The target is a bacterial DUF4304 domain-containing protein: MQTNSMLELARETRKKIRGVFRERVDTIAGYDFVDEPNHQMFKLNFAAYNYSWVQFNYENDFFEIYVFFNSDEGLLLSKENSRYSEISDWDSYLKEIMTKIESHIPEKYLKAKGWR

The starting binder is an antibody Fv: VH: QVQLLESGGKLVKPGGSLRLSCAASGFLFKLYSFIWIRQAPGKGLEWISYISDFRGSTIYADSLMGRFTISRDNAKNSLYLQMNSLRTEDTAVYYCAREGIVGWDDLFASTVLGHWGQGTLVTVSS VL: DIVMTQSPLSLPVTPGEPASISCRSSQSLQFSDFGNYLEWYLQKPGQSPQLLIYLASNRFSGVPDRFSGSGSGTDFTLKISRVEAEDAGVYYCMQPLSTRRTFGGGTKVEIK

Predicted structure:
């Protein structure tokens, strides 16, 4: 099996997301893998709470986490210019992200689906 | 509805310069990577350049020999191709295309070119 | 760059008959255990290319089931079970395994 460092990092990141979101996420898809000199990239997409569409972008140690409201509107949940290698506690970081995601979901929906 | 519209193609002399534009609408532009592809008259498709969405990393076909520059302006939902030192073999219809995601499994999906512009014709002739 | 070689260059077909187009890559298009990164595109006369098949064998949304893709590694095939007049155009294979995408030379399908 040929080693792919972006595939491995994406798998690690997926595990971190699942470890925090647990039943709040189902499928986490990865795409746009690039593992070339001076260009290392991957993306992860998933639905949180069966409601919010979330994209985790990684490129050259930078990352961002975006939530979509529709095909034209989204919100950056991560701090600009965040570096993957500088996060020492991904569990705490992702719990804060999860809280931000939840705060943009109507209370009615959360109750109806049993998240409240 | 996703829309991509190329513009700026025209007749230019060898050695000249030209900038092509690709105006995008119907999606959150900053979250997508883009590709320029060209097609000489009566010939096949040739990928020529790529720009990533997040950090704007660029890659070019070796055949361009450093003469073209891809760029994007997320505030204007626009993709550009700056073409310098044009040659007659650069005569082609130029397409912009958006990368899309298809197919799901538990971890990985594939990317495709599901949305193409209509193309803009560049003619390089004396 | 990954070289993509198509055959035949031209394929005249009688309506209702099958058609088969071959594509060969200079290196394996297998990505991990997820499949082969090979796509098929159709460019109808006067139009932009449109996606038909992704991951070697999956039909894109809206593509009729008379189109099928197969193959693995370096050898791939697009089949049209019963060619219709609207299927005329140039068919291209393309590999998205590398960011440096490359297309095959094209196969012109003509309806007799």
């Amino acid at each position: 099996m040929q080693t792919n460092s972006m595939l491995e990092l994406a798998r690690e990141t997926r595990k971190k997301i699942r470890g925090v979101f647990r039943e709040r996420v189902d499928t986490i898809a990865g795409y746009d893998f690039v593992d070339e000199p001076n260009h290392q990239m991957f993306k992860l997409n998933f639905a949180a709470y069966n409601y919010s569409w979330v994209q985790f972008n990684y490129e050259n140690d930078f990352f961002e986490i975006y939530v979509f409201f529709n095909s034209d509107e989204g919100l950056l949940l991560s701090k600009e210019n965040s570096r993957y290698s500088e996060i020492s506690d991904w569990d705490s970081y992702l719990k804060e992200i999860m809280t931000k995601i939840e705060s943009h979901i109507p209370e009615k929906y959360l109750k109806a689906k049993g998240w409240r | 509805q996703v829309q991509l519209l190329e513009s700026g193609g025209k007749l230019v002399k060898p050695g000249g310069s030209l900038r092509l534009s690709c105006a995008a609408s119907g999606f959150l532009f900053k979250l997508y990577s883009f590709i320029w592809i060209r097609q000489a008259p009566g010939k096949g498709l040739e990928w020529i350049s790529y720009i990533s969405d997040f950090r704007g990393s660029t890659i070019y076909a070796d055949s361009l020999m450093g003469r073209f520059t891809i760029s994007r302006d997320n505030a204007k939902n626009s993709l550009y191709l700056q073409m310098n030192s044009l040659r007659t073999e650069d005569t082609a219809v130029y397409y912009c295309a958006r990368e899309g995601i298809v197919g799901w499994d538990d971890l990985f999906a594939s990317t495709v070119l599901g949305h193409w512009g209509q193309g803009t014709l560049v003619t390089v002739s004396s | 760059d990954i070289v993509m070689t198509q055959s035949p260059l031209s394929l005249p077909v009688t309506p209702g008959e099958p058609a088969s187009i071959s594509c060969r890559s200079s290196q394996s298009l297998q990505f991990s255990d997820f499949g082969n990164y090979l796509e098929w595109y159709l460019q109808k006369p006067g139009q932009s290319p449109q996606l038909l098949i992704y991951l070697a064998s999956n039909r894109f949304s809206g593509v009729p089931d008379r189109f099928s893709g197969s193959g693995s590694g370096t050898d791939f095939t697009l089949k049209i079970s019963r060619v219709e007049a609207e299927d005329a155009g140039v068919y291209y294979c393309m590999q998205p395994l590398s960011t440096r995408r490359t297309f095959g030379g094209g196969t012109k399908v003509e309806i007799k």

The site spreads across the target's strands, where aromatic residues such as Tyr31, Trp53, Phe62 and Tyr66 lie among charged ones such as Lys43, Glu59 and Glu64. Loops and a helical stretch carrying Leu7, Arg11 and Arg14 complete it. Residues are numbered sequentially along each chain, not by an antibody scheme. Every structure and binding effect here is computed, not measured.

## Design 1: heavy-chain 54

Q: Heavy-chain Phe54, in CDR-H2, lies against target Asn57, Tyr58, Glu59, Phe62, Phe63 and Glu64. What does p.Phe54Ser do?

A: It gives a far poorer predicted binder than the start. The antibody can no longer be placed reliably on the target, probably because little serine cannot cover the surface that the phenyl ring fits.

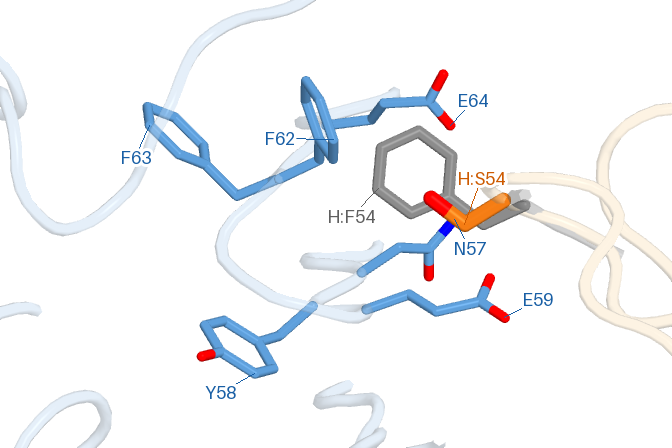
Heavy-chain p.Phe54Ser, with the old side chain gray, the new one orange, and target residues including Asn57, Glu59 and Phe62 blue. These views use one predicted model apiece and draw its polar contacts as dashes; only those that persist from model to model count as bonds in the text.

## Design 2: heavy-chain 104

Q: In CDR-H3, heavy-chain Trp104 rests on target Ala29, Asn45 and Trp53. How does p.Trp104Thr fare?

A: Predicted binding is about the same, so the start is kept. Threonine only grazes target Thr27 and Ala29, and nearby loop contacts with target Gly30 and Phe33 are lost. A new salt bridge from light-chain Asp33 to target Arg11 may compensate.

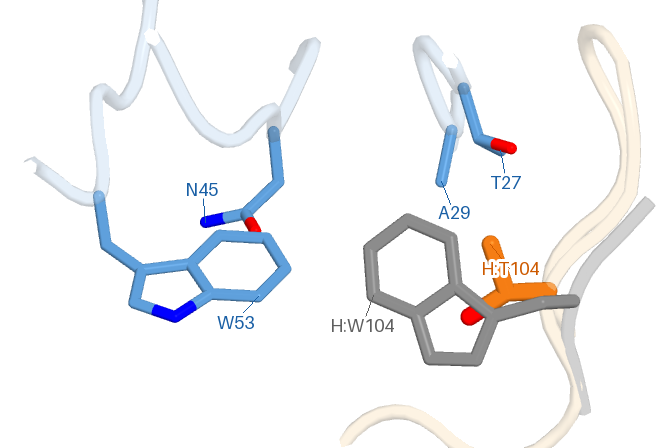
Heavy-chain p.Trp104Thr beside target Thr27, Ala29, Asn45 and Trp53.

## Design 3: heavy-chain 108

Q: Heavy-chain Phe108, also in CDR-H3, contacts target Leu7, Gly30 and Phe33. What follows from p.Phe108Leu?

A: This is a comparable predicted binder, and the mutation is not kept. Leucine just brushes target Gly30, and heavy-chain Leu107 loses its backbone hydrogen bond to that glycine. These contacts seem to contribute little in the starting design.

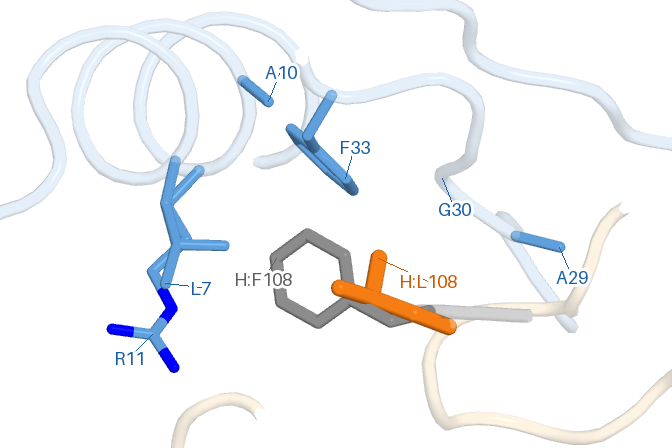
Heavy-chain p.Phe108Leu near target Leu7, Gly30 and Phe33.

## Design 4: light-chain 31

Q: Light-chain Phe31, in CDR-L1, sits against target Phe33. What happens with p.Phe31Met?

A: The result is a poorer predicted binder than the start. Methionine leaves target Phe33 and skims Gln2, Asn4 and Leu7. Its CDR-L1 neighbours gain contacts, while heavy-chain Leu107 loses its hold on target Arg14 and Gly30. A flexible side chain may be a weak substitute for packing between aromatic rings.

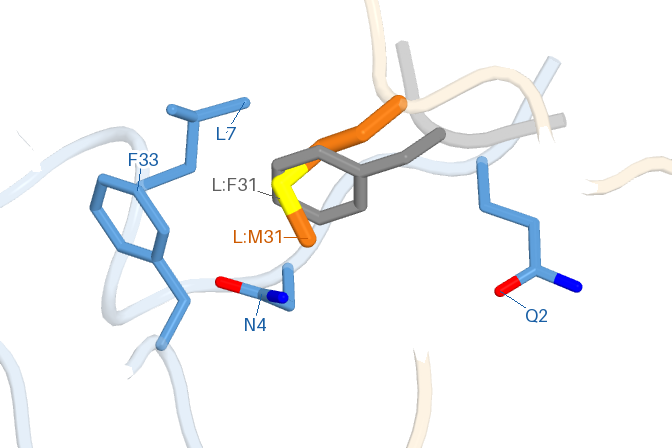
Light-chain p.Phe31Met with target Gln2, Asn4, Leu7 and Phe33.

## Design 5: light-chain 33

Q: Light-chain Asp33, in CDR-L1, makes only glancing contact with target Arg11. What is the effect of p.Asp33Leu?

A: It makes a poorer predicted binder and is dropped. Leucine finds no lasting partner on the target. Elsewhere, heavy-chain Leu28 gains target Tyr66 and heavy-chain Phe108 loses target Gly30. The aspartate's negative charge may help near arginine even without close contact.

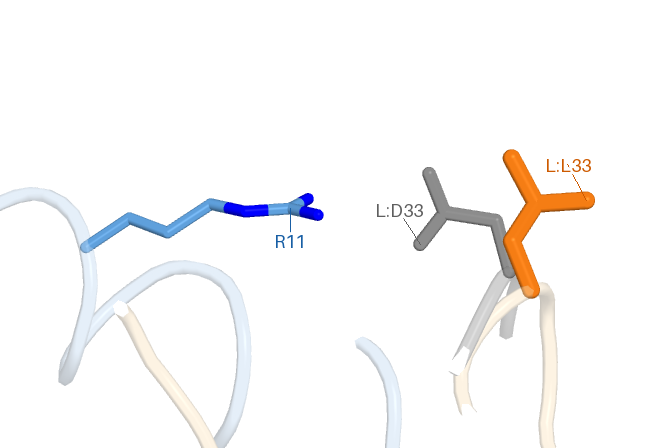
Light-chain p.Asp33Leu and target Arg11.

## Design 6: heavy-chain 54 and 56

Q: Heavy-chain Phe54 covers target Asn57 to Glu59 and Phe62 to Glu64, while heavy-chain Gly56 grazes target Glu59. How does p.Phe54Arg + p.Gly56Ala compare with the start?

A: It is a far poorer predicted binder, with no dependable binding arrangement. Although target glutamates lie nearby, arginine probably cannot reproduce the ring's fit. Alanine could also strain the loop where glycine was, and the two effects cannot be separated.

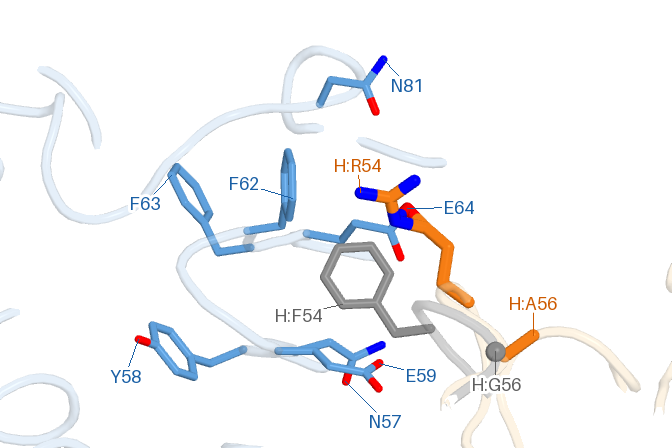
Heavy-chain p.Phe54Arg + p.Gly56Ala near target Glu59, Phe62, Glu64 and Asn81.

## Design 7: heavy-chain 54 and light-chain 34

Q: Heavy-chain Phe54 occupies that same patch, and light-chain Phe34, in CDR-L1, lightly touches target Arg11. What comes of heavy-chain p.Phe54Trp + light-chain p.Phe34Trp?

A: A far poorer predicted binder results, and the start remains the best design so far. The complex is too uncertain to read contacts from. Tryptophan may be too bulky for the patch, though the light-chain mutation could share the blame.

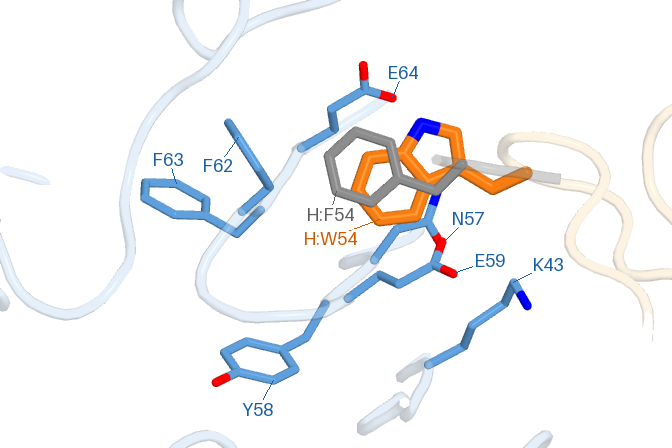
Heavy-chain p.Phe54Trp among target Lys43, Asn57, Glu59, Phe62 and Glu64.

## Design 8: heavy-chain 59 and 101

Q: Heavy-chain Ile59, in CDR-H2, scarcely reaches target Glu36 and His39, and heavy-chain Ile101, in CDR-H3, leans on target Tyr31. What does p.Ile59Tyr + p.Ile101Leu change?

A: Predicted binding hardly moves, and neither mutation is kept. Tyrosine packs against and hydrogen-bonds to target Glu36 and His39, while leucine stays on target Tyr31. Lost CDR-H3 contacts with target Gly30 and Phe33 may cancel the gain.

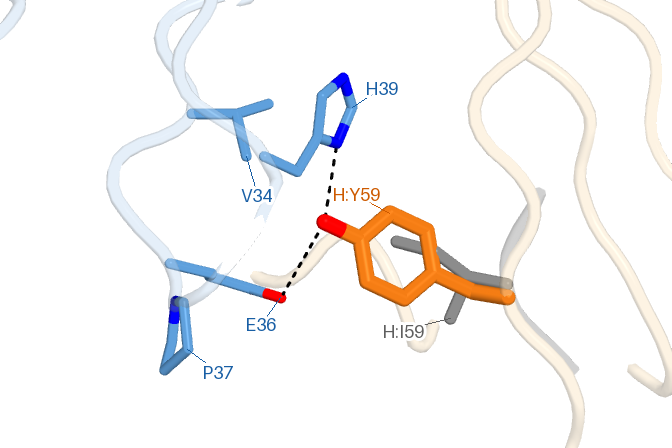
Heavy-chain p.Ile59Tyr beside target Val34, Glu36, Pro37 and His39.

## Design 9: heavy-chain 109

Q: Heavy-chain Ala109, in CDR-H3, hydrogen-bonds backbone to backbone with target Gly30. How does p.Ala109Trp fare?

A: This is a better predicted binder and becomes the best design so far. Tryptophan settles against target Asn45, Phe46, Ala47 and Trp53, probably burying surface that a methyl group cannot reach. Heavy-chain Trp104 gives up target Ala29 and Asn45, so the new ring appears partly to take its place. Heavy-chain Leu107 loses target Arg14, while heavy-chain Ile59 gains target His39 and light-chain Phe34 gains target Phe33.

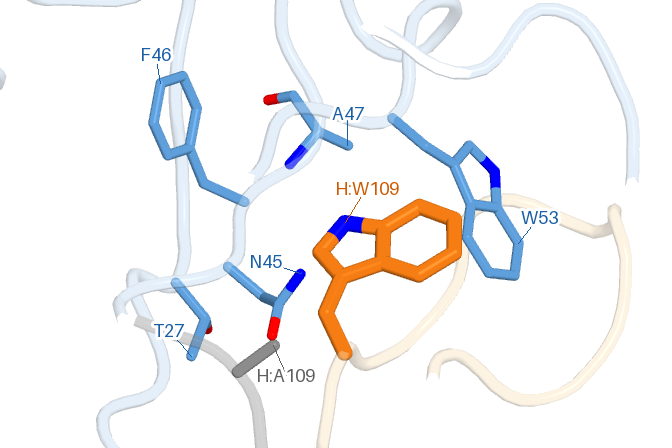
Heavy-chain p.Ala109Trp near target Asn45, Phe46, Ala47 and Trp53, with the old binder laid onto the new pose.

## Design 10: heavy-chain 50

Q: With heavy-chain Trp109 in place, heavy-chain Tyr50 of CDR-H2 hydrogen-bonds to target Asp32 and presses against it and Met41. What does p.Tyr50Leu do?

A: It yields a far poorer predicted binder than design 9 and is discarded. No trustworthy placement on the target emerges. Leucine lacks both the hydroxyl and the flat ring, and either may be needed on this partly polar surface.

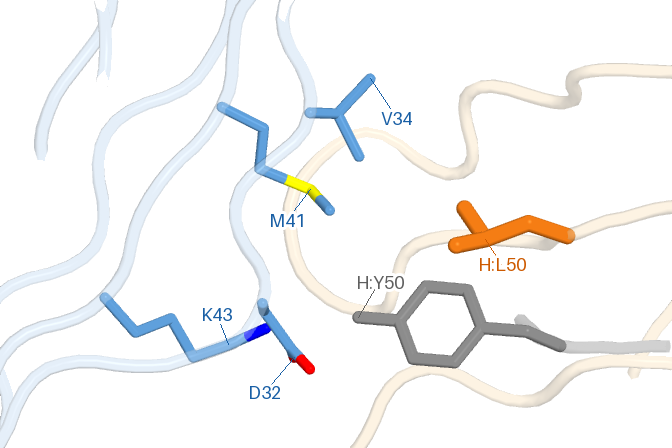
Heavy-chain p.Tyr50Leu with target Asp32, Val34, Met41 and Lys43.

## Design 11: heavy-chain 57

Q: In design 9, heavy-chain Ser57 of CDR-H2 hydrogen-bonds to target His39 and Glu59. What happens with p.Ser57Ile?

A: The design is a better predicted binder, and the mutation is carried forward. Isoleucine packs against the same target residues, and the antibody shifts. Heavy-chain Leu28 and Phe108 gain target Glu73 and Phe33 respectively, while heavy-chain Phe54, Ile59 and Trp104 lose target Tyr58, His39 and Trp53. Buried surface may be worth more here than hydrogen bonds that water could also supply, though the shift complicates that reading.

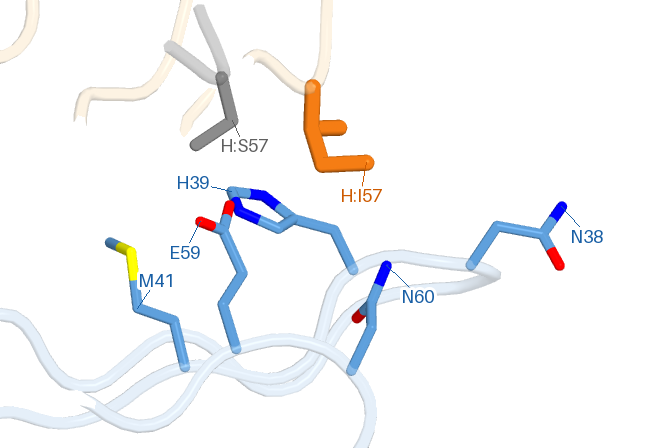
Heavy-chain p.Ser57Ile near target His39, Met41 and Glu59.

## Design 12: heavy-chain 31 and 107

Q: Heavy-chain Leu31, in CDR-H1, lies on target Tyr66 and Phe68, and heavy-chain Leu107, in CDR-H3, shares a backbone hydrogen bond with target Gly30. How does p.Leu31Phe + p.Leu107Phe compare with design 11?

A: The pair makes a better predicted binder, now the best design so far. Both residues keep their partners, and heavy-chain Phe54 and Ile59 regain target Tyr58 and His39. A ring may suit the aromatic target Tyr66 and Phe68, but the contacts do not clearly explain the gain, and neither mutation can be credited alone.

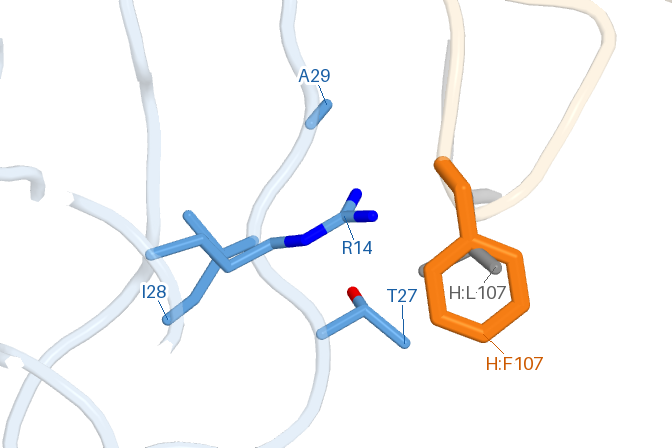
Heavy-chain p.Leu107Phe beside target Arg14, Thr27, Ile28 and Ala29.

## Design 13: heavy-chain 30 and 33

Q: In CDR-H1, heavy-chain Lys30 now hydrogen-bonds to target Tyr66, and heavy-chain Ser33 has no consistent target partner. What follows from p.Lys30Arg + p.Ser33Asn?

A: Predicted binding stays about level, so design 12 stands. Arginine forms a salt bridge with target Glu64, and asparagine hydrogen-bonds to target Asp32. Heavy-chain Thr111 gains target Tyr31 as heavy-chain Phe54 loses target Tyr58. The new polar bonds may only repay the cost of displacing water.

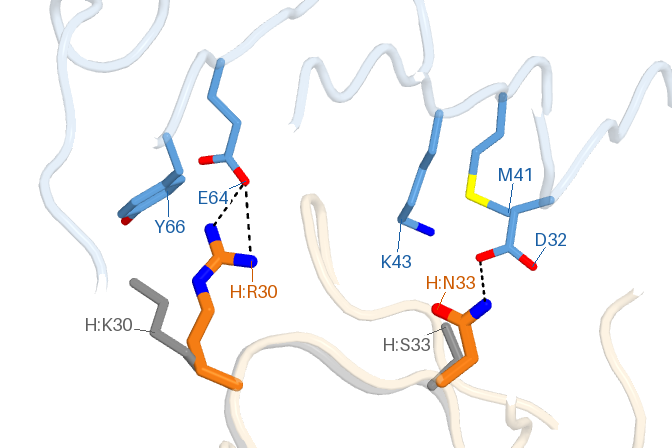
Heavy-chain p.Lys30Arg + p.Ser33Asn with target Asp32, Glu64 and Tyr66.

## Design 14: heavy-chain 30

Q: What does heavy-chain p.Lys30Arg do alone, replacing the lysine bonded to target Tyr66?

A: It is much the same predicted binder as design 12 and is not adopted. Arginine again pairs with target Glu64, apparently trading one polar contact for another of similar worth.

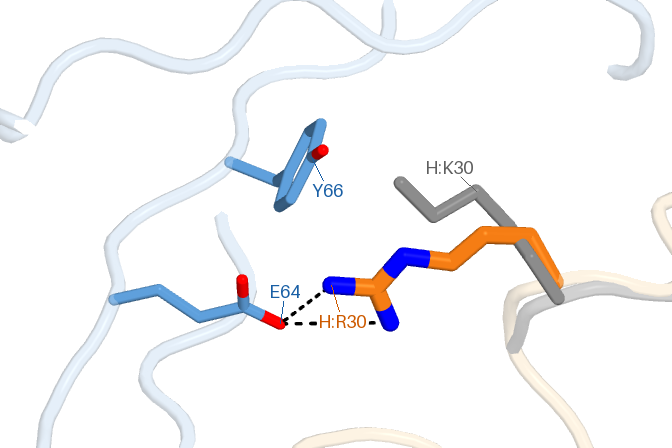
Heavy-chain p.Lys30Arg near target Glu64 and Tyr66.

## Design 15: heavy-chain 33 and 101

Q: Heavy-chain Ser33 lacks a stable target contact, and heavy-chain Ile101 rests on target Tyr31. How does p.Ser33Asn + p.Ile101His fare?

A: Predicted binding is essentially unchanged, and neither mutation is kept. Both new side chains hydrogen-bond to target Asp32, and histidine retains the packing against target Tyr31. Stripping water from a charged group may again offset the added bonds.

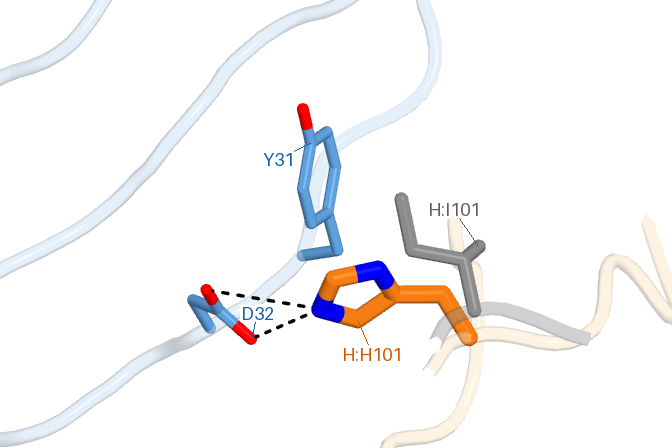
Heavy-chain p.Ile101His beside target Tyr31 and Asp32.

## What the target wants

The best design overall is design 12, a far better predicted binder than the start, with a confidently modelled interface. It carries heavy-chain p.Leu31Phe + p.Ser57Ile + p.Leu107Phe + p.Ala109Trp.

Its sequence is: VH: QVQLLESGGKLVKPGGSLRLSCAASGFLFKFYSFIWIRQAPGKGLEWISYISDFRGITIYADSLMGRFTISRDNAKNSLYLQMNSLRTEDTAVYYCAREGIVGWDDFFWSTVLGHWGQGTLVTVSS VL: DIVMTQSPLSLPVTPGEPASISCRSSQSLQFSDFGNYLEWYLQKPGQSPQLLIYLASNRFSGVPDRFSGSGSGTDFTLKISRVEAEDAGVYYCMQPLSTRRTFGGGTKVEIK

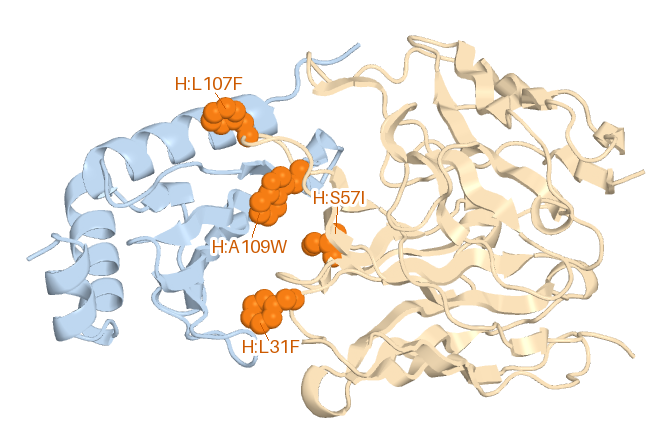
The whole final complex, with the target pale blue, the binder pale orange, and side chains that differ from the start as orange spheres.

The predictions favor a CDR-H2 built around heavy-chain Phe54, fitted to the target strands near Glu59 and Phe62, with tyrosine retained at heavy-chain 50. They reward added packing from tryptophan at heavy-chain 109, against target Asn45 and Trp53, and from isoleucine at heavy-chain 57, against target His39 and Glu59. Phenylalanines at heavy-chain 31 and 107 are favored as a pair. In CDR-L1, they prefer light-chain Phe31 against target Phe33 over methionine, and the acidic light-chain Asp33 over leucine.

The predictions argue most against leucine at heavy-chain 50 and against replacing heavy-chain Phe54. Every design lacking that phenylalanine is a far poorer predicted binder, although only serine is tested alone. Smaller side chains at heavy-chain 104 or 108 are tolerated in the starting design. Designs with new polar contacts from heavy-chain 30, 33, 59 or 101 bring no clear predicted gain, so well-fitted hydrophobic and aromatic packing appears the more promising route on this surface.